The target was the Ger(x)C family spore germination C-terminal domain-containing protein from Alkalihalobacillus deserti.

Target sequence: MNDGEIGIELSESKSDIEPKFQDDKLSIKVKITGEADVAEVNTKLNLMSSNVFTELEKKTNNEIKDVVLKVISSAQKEFKSDIFGFGEIVHQKNSKEWAKLKESWRESFPDVPVDVHVDIKIQRTGTISDPFQNELIKE

Starting nanobody, numbered sequentially along the chain: EVQLVESGGGLVQAGGSLRLSCAASGSISFALVNGWYRQAPGKQRVVVASIILETMKAYSNSVKGRFTISRDNAKNTVYLQMNSLKPEDTAVYYCWLVRVGKKEYWGQGTQVTVSS

Modelled complex:
Amino acid sequence: MNDGEIGIELSESKSDIEPKFQDDKLSIKVKITGEADVAEVNTKLNLMSSNVFTELEKKTNNEIKDVVLKVISSAQKEFKSDIFGFGEIVHQKNSKEWAKLKESWRESFPDVPVDVHVDIKIQRTGTISDPFQNELIKE
Amino acid sequence: EVQLVESGGGLVQAGGSLRLSCAASGSISFALVNGWYRQAPGKQRVVVASIILETMKAYSNSVKGRFTISRDNAKNTVYLQMNSLKPEDTAVYYCWLVRVGKKEYWGQGTQVTVSS
């Protein structure tokens, strides 16, 4: 299916980074939320269909997740540098646990598991359900 | 097809400032990640700064507090404000963009030279 010709424009986004501890093992959860609009359409795909929006939303969120994970993995494996400041976030949110980690953080950061959750909502720009607005849904 | 063109490089004395611009030929609102990389003579290209989805900014330790990445979607431009420049910041600076579909785009680079 040639849905790759639909342009997705991000209008706003927000990230939350939460340290999690299980059995004294640190992991990081990254949650990204936001909104996007359909901006460029080079297909005759019916954007009024809820099935189309649901699949577009899933695909977009999965692609964003994959890119974010690759960038984080690069910081962990290639550069071995905590450029996103995960250590500072652990310090701010769990100071007792940070005290245990800080002296070895440089060695442990590359191996900290990171879980990314992405929930970007794609707005149905131009969707009309009011019959008095028929001229707004003309092609 | 996105084309990236860097500008704003040049020669500057240590302690000075430069602002790099990266103009895109298409909308950068589709970008998942924008970034700046640099390559010093004889070194590998390394990340300087990146911004994910307009929200997660990252900086290498060597530039944190001195450099600021930003983007202006209306102008389709990504910026790198470089303050308190040091001779070790001398490098070719490259603009980088990843969009939906995992397509990567690189600029041609702009030279920054910081004299002592």

No binder described here was made or tested, and all structures and outcomes are computed predictions.

The first trial paired S29G in CDR1 with L53S in CDR2, and the predicted effect on binding was unfavorable. Both mutations shrank a side chain, but neither the starting design nor the variant had a reliable placement on the target, so contacts could not explain the loss. The starting design remained the reference, the best design so far and the one on which the next mutations were made.

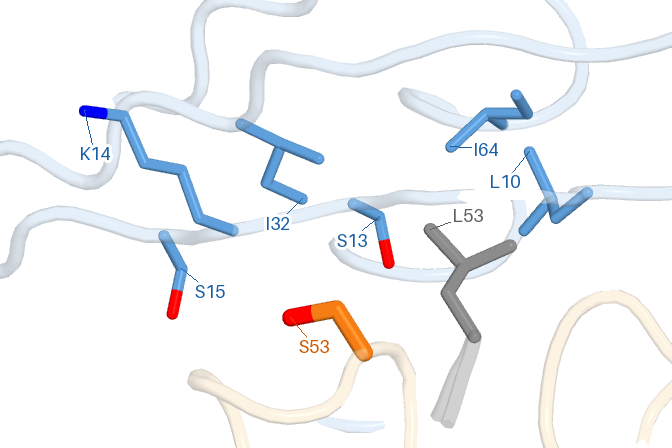
L53S near target L10, S13 and I64, with the old side chain in gray, the new one in orange and target residues in blue. In every panel, a dashed line is a polar contact in that particular model; some don't hold up in repeat predictions, and the text doesn't count them.

The variant carrying A58V in CDR2 and W96M in CDR3 was predicted to perform worse than the reference. Its position on the target was also uncertain, which left no structural basis for blaming either mutation. Both were dropped.

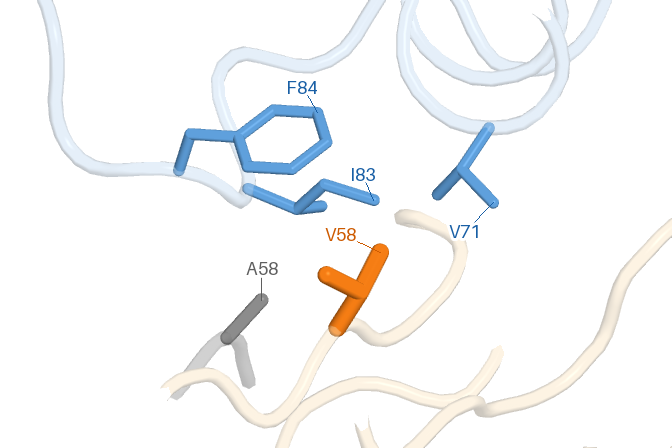
A58V with target V71, I83 and F84.

Given F30L in CDR1 and E54N in CDR2, the binder was expected to bind better. A credible binding mode now emerged, with binder L30 resting against target L10 and binder N54 grazing target S13. The smaller hydrophobic side chain may have fitted more easily, or losing a negative charge may have helped beside a target strand that carries E12. The trial could not separate these ideas, and both mutations entered the reference.

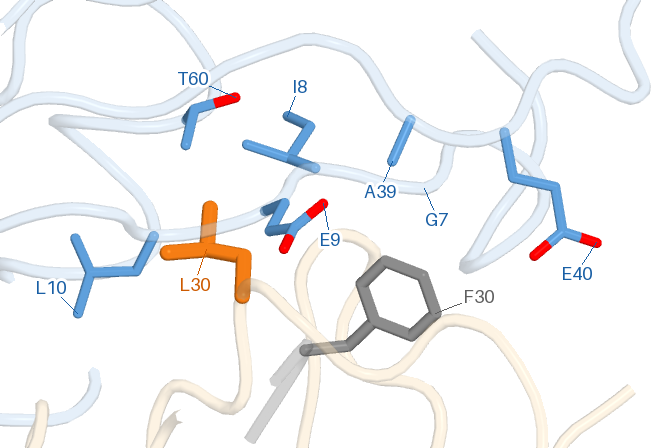
F30L with target I8, L10 and T60.

Where L53W was made, predicted affinity slipped. Binder L53 had lain against target L10 and I64 while its backbone hydrogen-bonded to target S13. With tryptophan there, the binder no longer docked convincingly, suggesting that the double ring was too bulky for this spot between strand and helix. Leucine stayed.

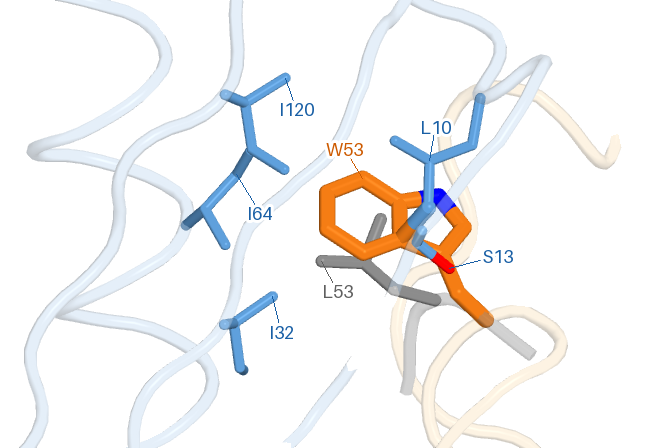
L53W with target L10, S13 and I64.

With L32F in CDR1 and A58I in CDR2, modelled binding strength was far lower than for the reference. Binder L32 had contacted target I64, and binder A58 had sat against target I83 and F84, but the variant had no dependable placement. Both mutations added bulk at existing contacts, so crowding at either site was a plausible cause. Neither was kept.

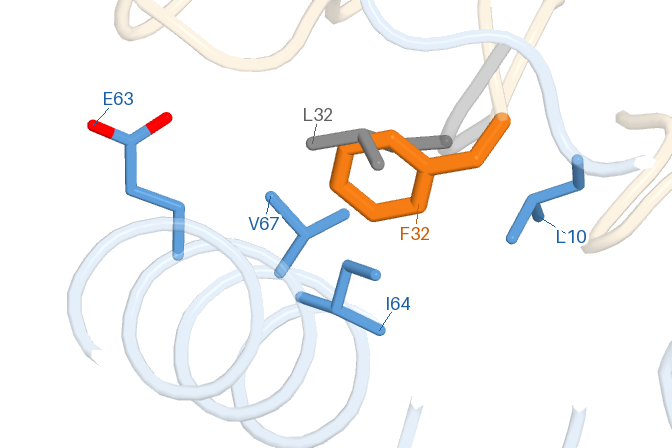
L32F with target L10, E63, I64 and V67.

The computed effect of K57P and A58G, both in CDR2, was a large improvement in target engagement. Their own contacts dwindled: K57 had brushed target I83 and F84, whereas P57 brushed only F84, and G58 met those two residues more lightly than alanine had. The gains lay elsewhere. Binder N54 hydrogen-bonded to target S13, binder M56 settled against target S15, and binder N73 hydrogen-bonded to the backbone of target L10, although binder L30 lost its packing there.

Proline restricts a backbone while glycine frees it, so together they may have let the loop seat its other residues better. Both were carried forward, with neither credited alone.

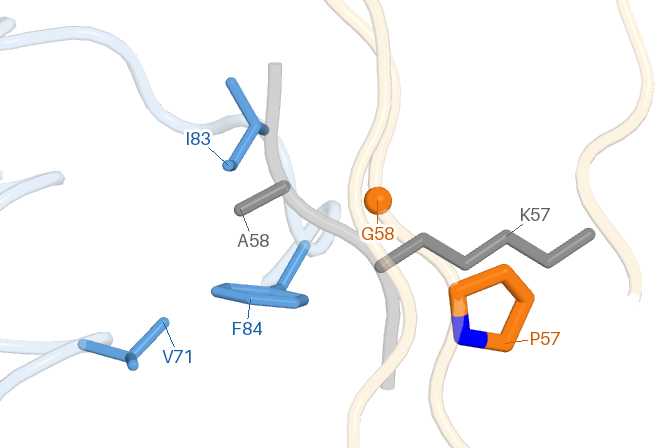
K57P and A58G with target V71, I83 and F84.

S29Y had essentially no predicted effect on binding. Serine had only skimmed target I8, while tyrosine hydrogen-bonded to target E5 and lay across E5, G7 and E40. Binder T55 also gained a hydrogen bond to the backbone of target S13, and binder K102 reached target D66. The richer interface brought no clear advantage, for reasons the contacts did not reveal, and the reference kept S29.

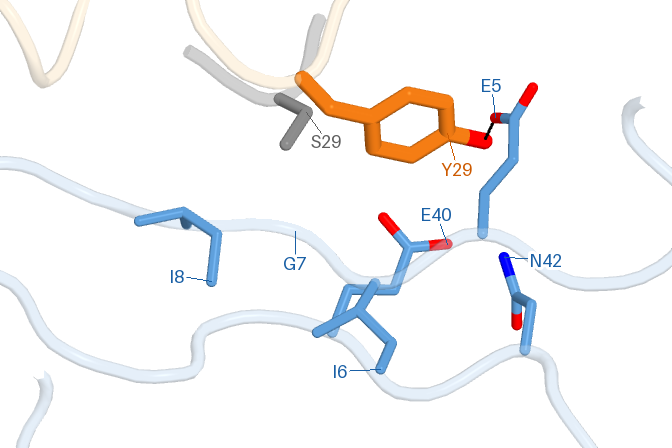
S29Y with target E5, G7, I8 and E40.

The L32I variant was predicted to outperform the reference. Both side chains packed against target helix residues I64 and V67. Elsewhere, binder L30 gained contact with target I8, while binder N73 lost its hydrogen bond to target L10 and binder V100 its packing against target E63. Isoleucine matches leucine in size but branches closer to the backbone, so the benefit probably came from shape. I32 joined the reference.

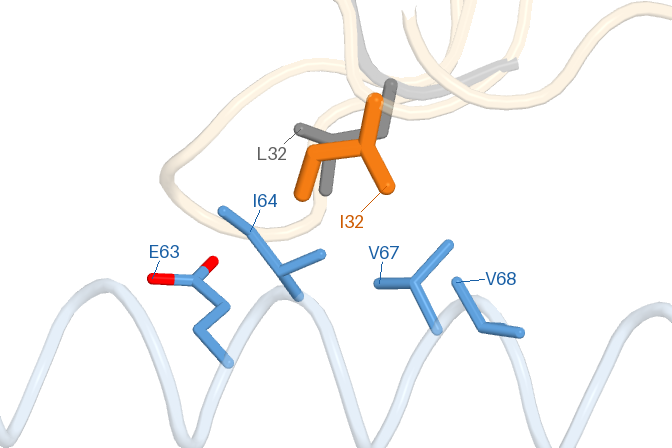
L32I with target E63, I64, V67 and V68.

Given I32S and M56L, the binder was expected to bind less well. Serine gave up the contacts with target I64 and V67. Binder M56 had reached target S15, I17, V30, F84 and F86, of which leucine retained only I17 and F84. A small polar residue probably covered the helix poorly, and branched leucine may have lacked methionine's flexible reach. Either could account for the loss, and both were discarded.

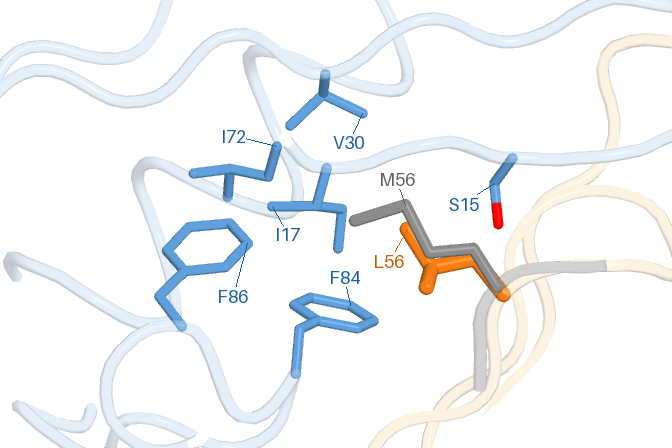
M56L with target S15, I17, V30, F84 and F86.

With S50W in CDR2, predicted affinity climbed. Serine had scarcely reached target I83 and F84, whereas tryptophan pressed against both and extended to target V71 and F79. Its broad ring apparently covered a hydrophobic patch, between helix and loop, that serine had left unfilled. W50 became part of the reference.

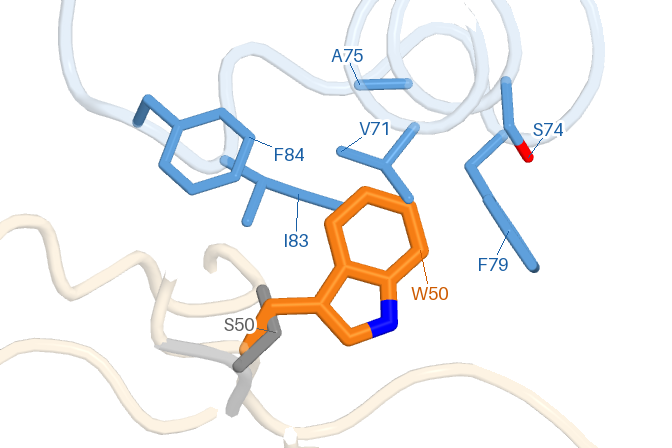
S50W with target V71, F79, I83 and F84.

Computed binding strength for I32S combined with L53I was lower than for the reference. Binder S32 held on to target V67 but lost I64, and binder I53 held on to target L10 but lost S13. A new backbone hydrogen bond from binder T55 to target S15 apparently did not make up for the thinner packing. I32S had again come with a partner, so its own cost remained unknown. The reference stood.

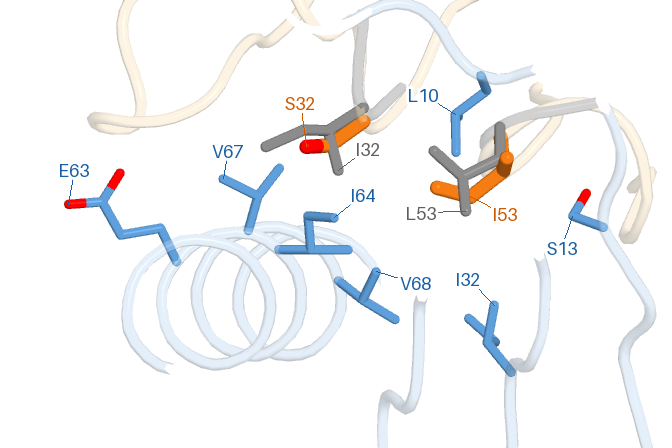
I32S and L53I with target L10, S13, I64 and V67.

T55Y in CDR2 reduced modelled target engagement. Threonine had nestled along target S13, K14 and S15, hydrogen-bonding to both the backbone and side chain of S15. Tyrosine lost all of the S15 interactions, and neighboring binder residues L53 and N54 lost, respectively, their packing and hydrogen bond with target S13. Both side chains carry a hydroxyl, but tyrosine probably held it too far out to serve this strand. T55 was retained.

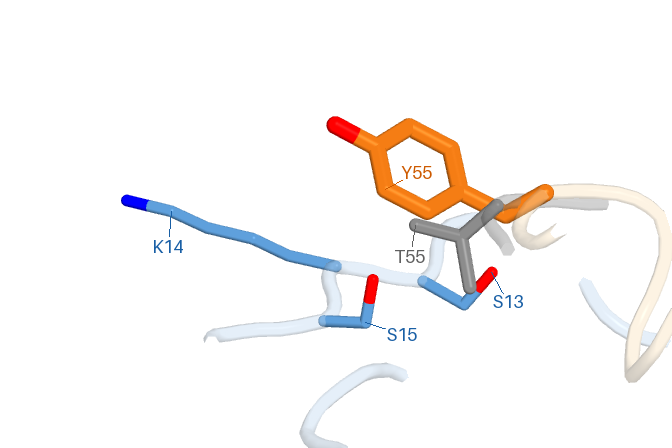
T55Y with target S13, K14 and S15.

S29V together with V100K in CDR3 was predicted to be roughly neutral. Valine, like serine, only grazed target I8, while lysine made fuller contact with target E63. Other contacts shifted both ways: binder I28 gained target G7, for example, but binder L30 lost its backbone hydrogen bond to target I8 and its packing against L10. Such losses may have offset any benefit of a positive charge near the acidic helix. Neither mutation was adopted.

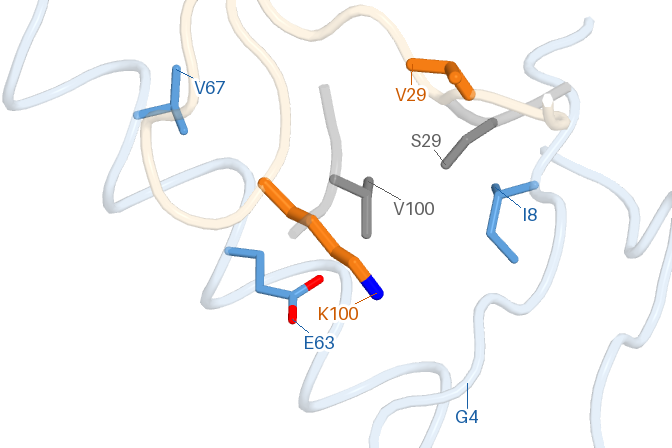
S29V and V100K with target I8, E63 and V67.

The variant with S29E and G58K performed worse than the reference in the prediction. Glutamate made only glancing contacts with target G4, E5, I6 and I8. Lysine lay against target F84 and hydrogen-bonded to its backbone, but binder N54 lost its hydrogen bond to target S13, and binder V47 lost contact with target I83. A long side chain at position 58 may have shifted CDR2, though glutamate near target E5 could also have been costly. The reference was unchanged.

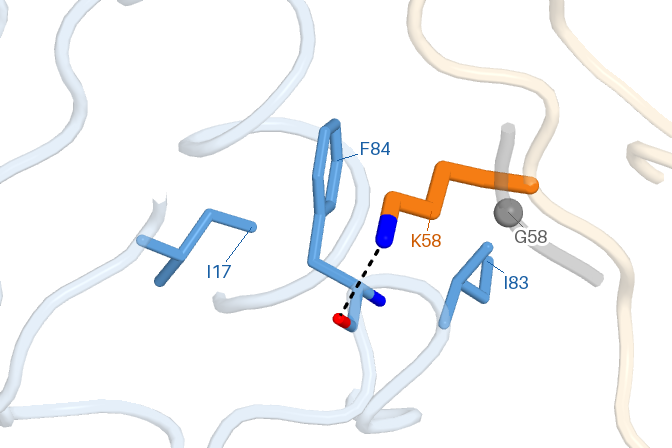
G58K with target I17, I83 and F84.

Given the reversion I32L, the binder was expected to bind more weakly. Leucine still met target I64 and V67 and even added E63, while binder I28 gained target G7, so the contacts did not explain the decline. The result did agree with the earlier comparison of these two residues, and isoleucine stayed.

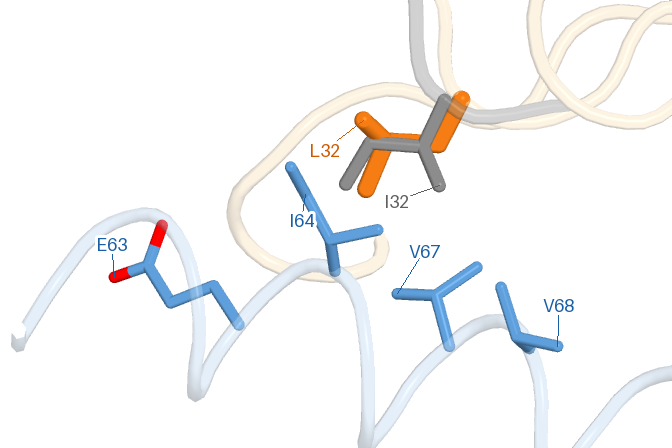
I32L with target E63, I64, V67 and V68.

Where Y59F was made in CDR2, predicted affinity was about preserved. Both residues formed a backbone-to-backbone hydrogen bond with target I83, an interaction that presumably had no need of the tyrosine hydroxyl. The reference kept Y59.

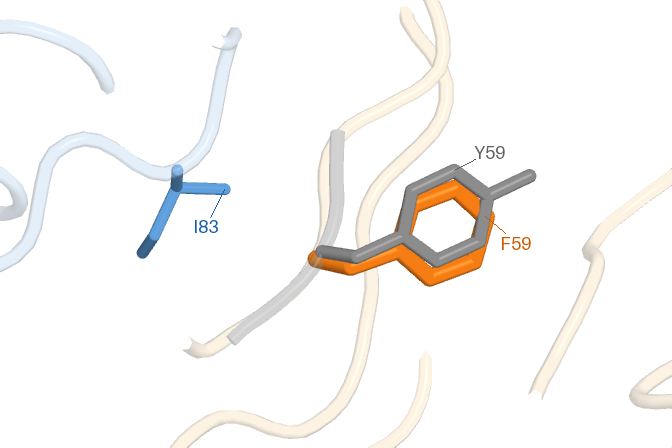
Y59F with target I83.

The best design was therefore the reference established by S50W, carrying F30L, L32I, S50W, E54N, K57P and A58G. It had a confidently modelled interface and was predicted to bind far better than the starting nanobody.

Final sequence: EVQLVESGGGLVQAGGSLRLSCAASGSISLAIVNGWYRQAPGKQRVVVAWIILNTMPGYSNSVKGRFTISRDNAKNTVYLQMNSLKPEDTAVYYCWLVRVGKKEYWGQGTQVTVSS

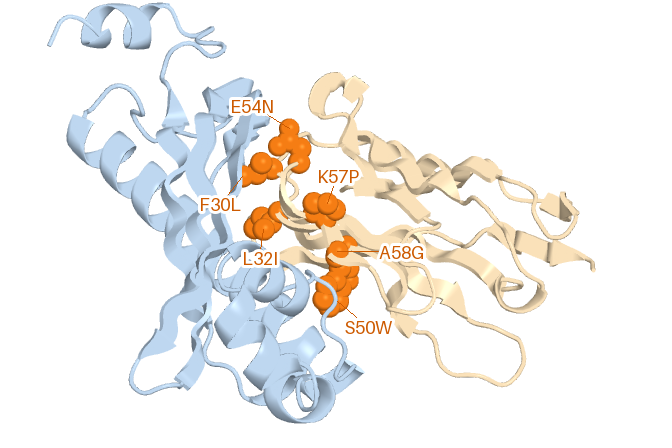
The final complex, with the target in pale blue, the binder in pale orange and the side chains that differ from the start as orange spheres.

Overall, the predictions favored a binder that covered the target's hydrophobic surface with well-fitted side chains, chiefly from CDR2. That meant a large aromatic at binder position 50 for target V71, F79, I83 and F84, and isoleucine at 32 for target I64 and V67. The favored design also placed leucines at 30 and 53 against target L10 and a flexible methionine at 56 among target I17, V30, F84 and F86, although positions 30 and 56 were never changed alone.

Along the target strand, the predictions favored short polar residues, with binder N54 and T55 hydrogen-bonding to target S13 and S15, apparently helped by the P57 and G58 pair. Backbone hydrogen bonds joined binder L30 to target I8 and binder Y59 to target I83, and binder K102 formed a salt bridge with target D66.

The predictions argued against tryptophan at binder position 53, tyrosine at 55 and leucine at 32. Paired mutations also cast doubt on serine or phenylalanine at 32 and on larger residues at 58, while the changes tried at 29, 59 and 100 offered no clear gain. Added bulk was favored where hydrophobic surface lay uncovered, and disfavored where a smaller residue already fitted closely.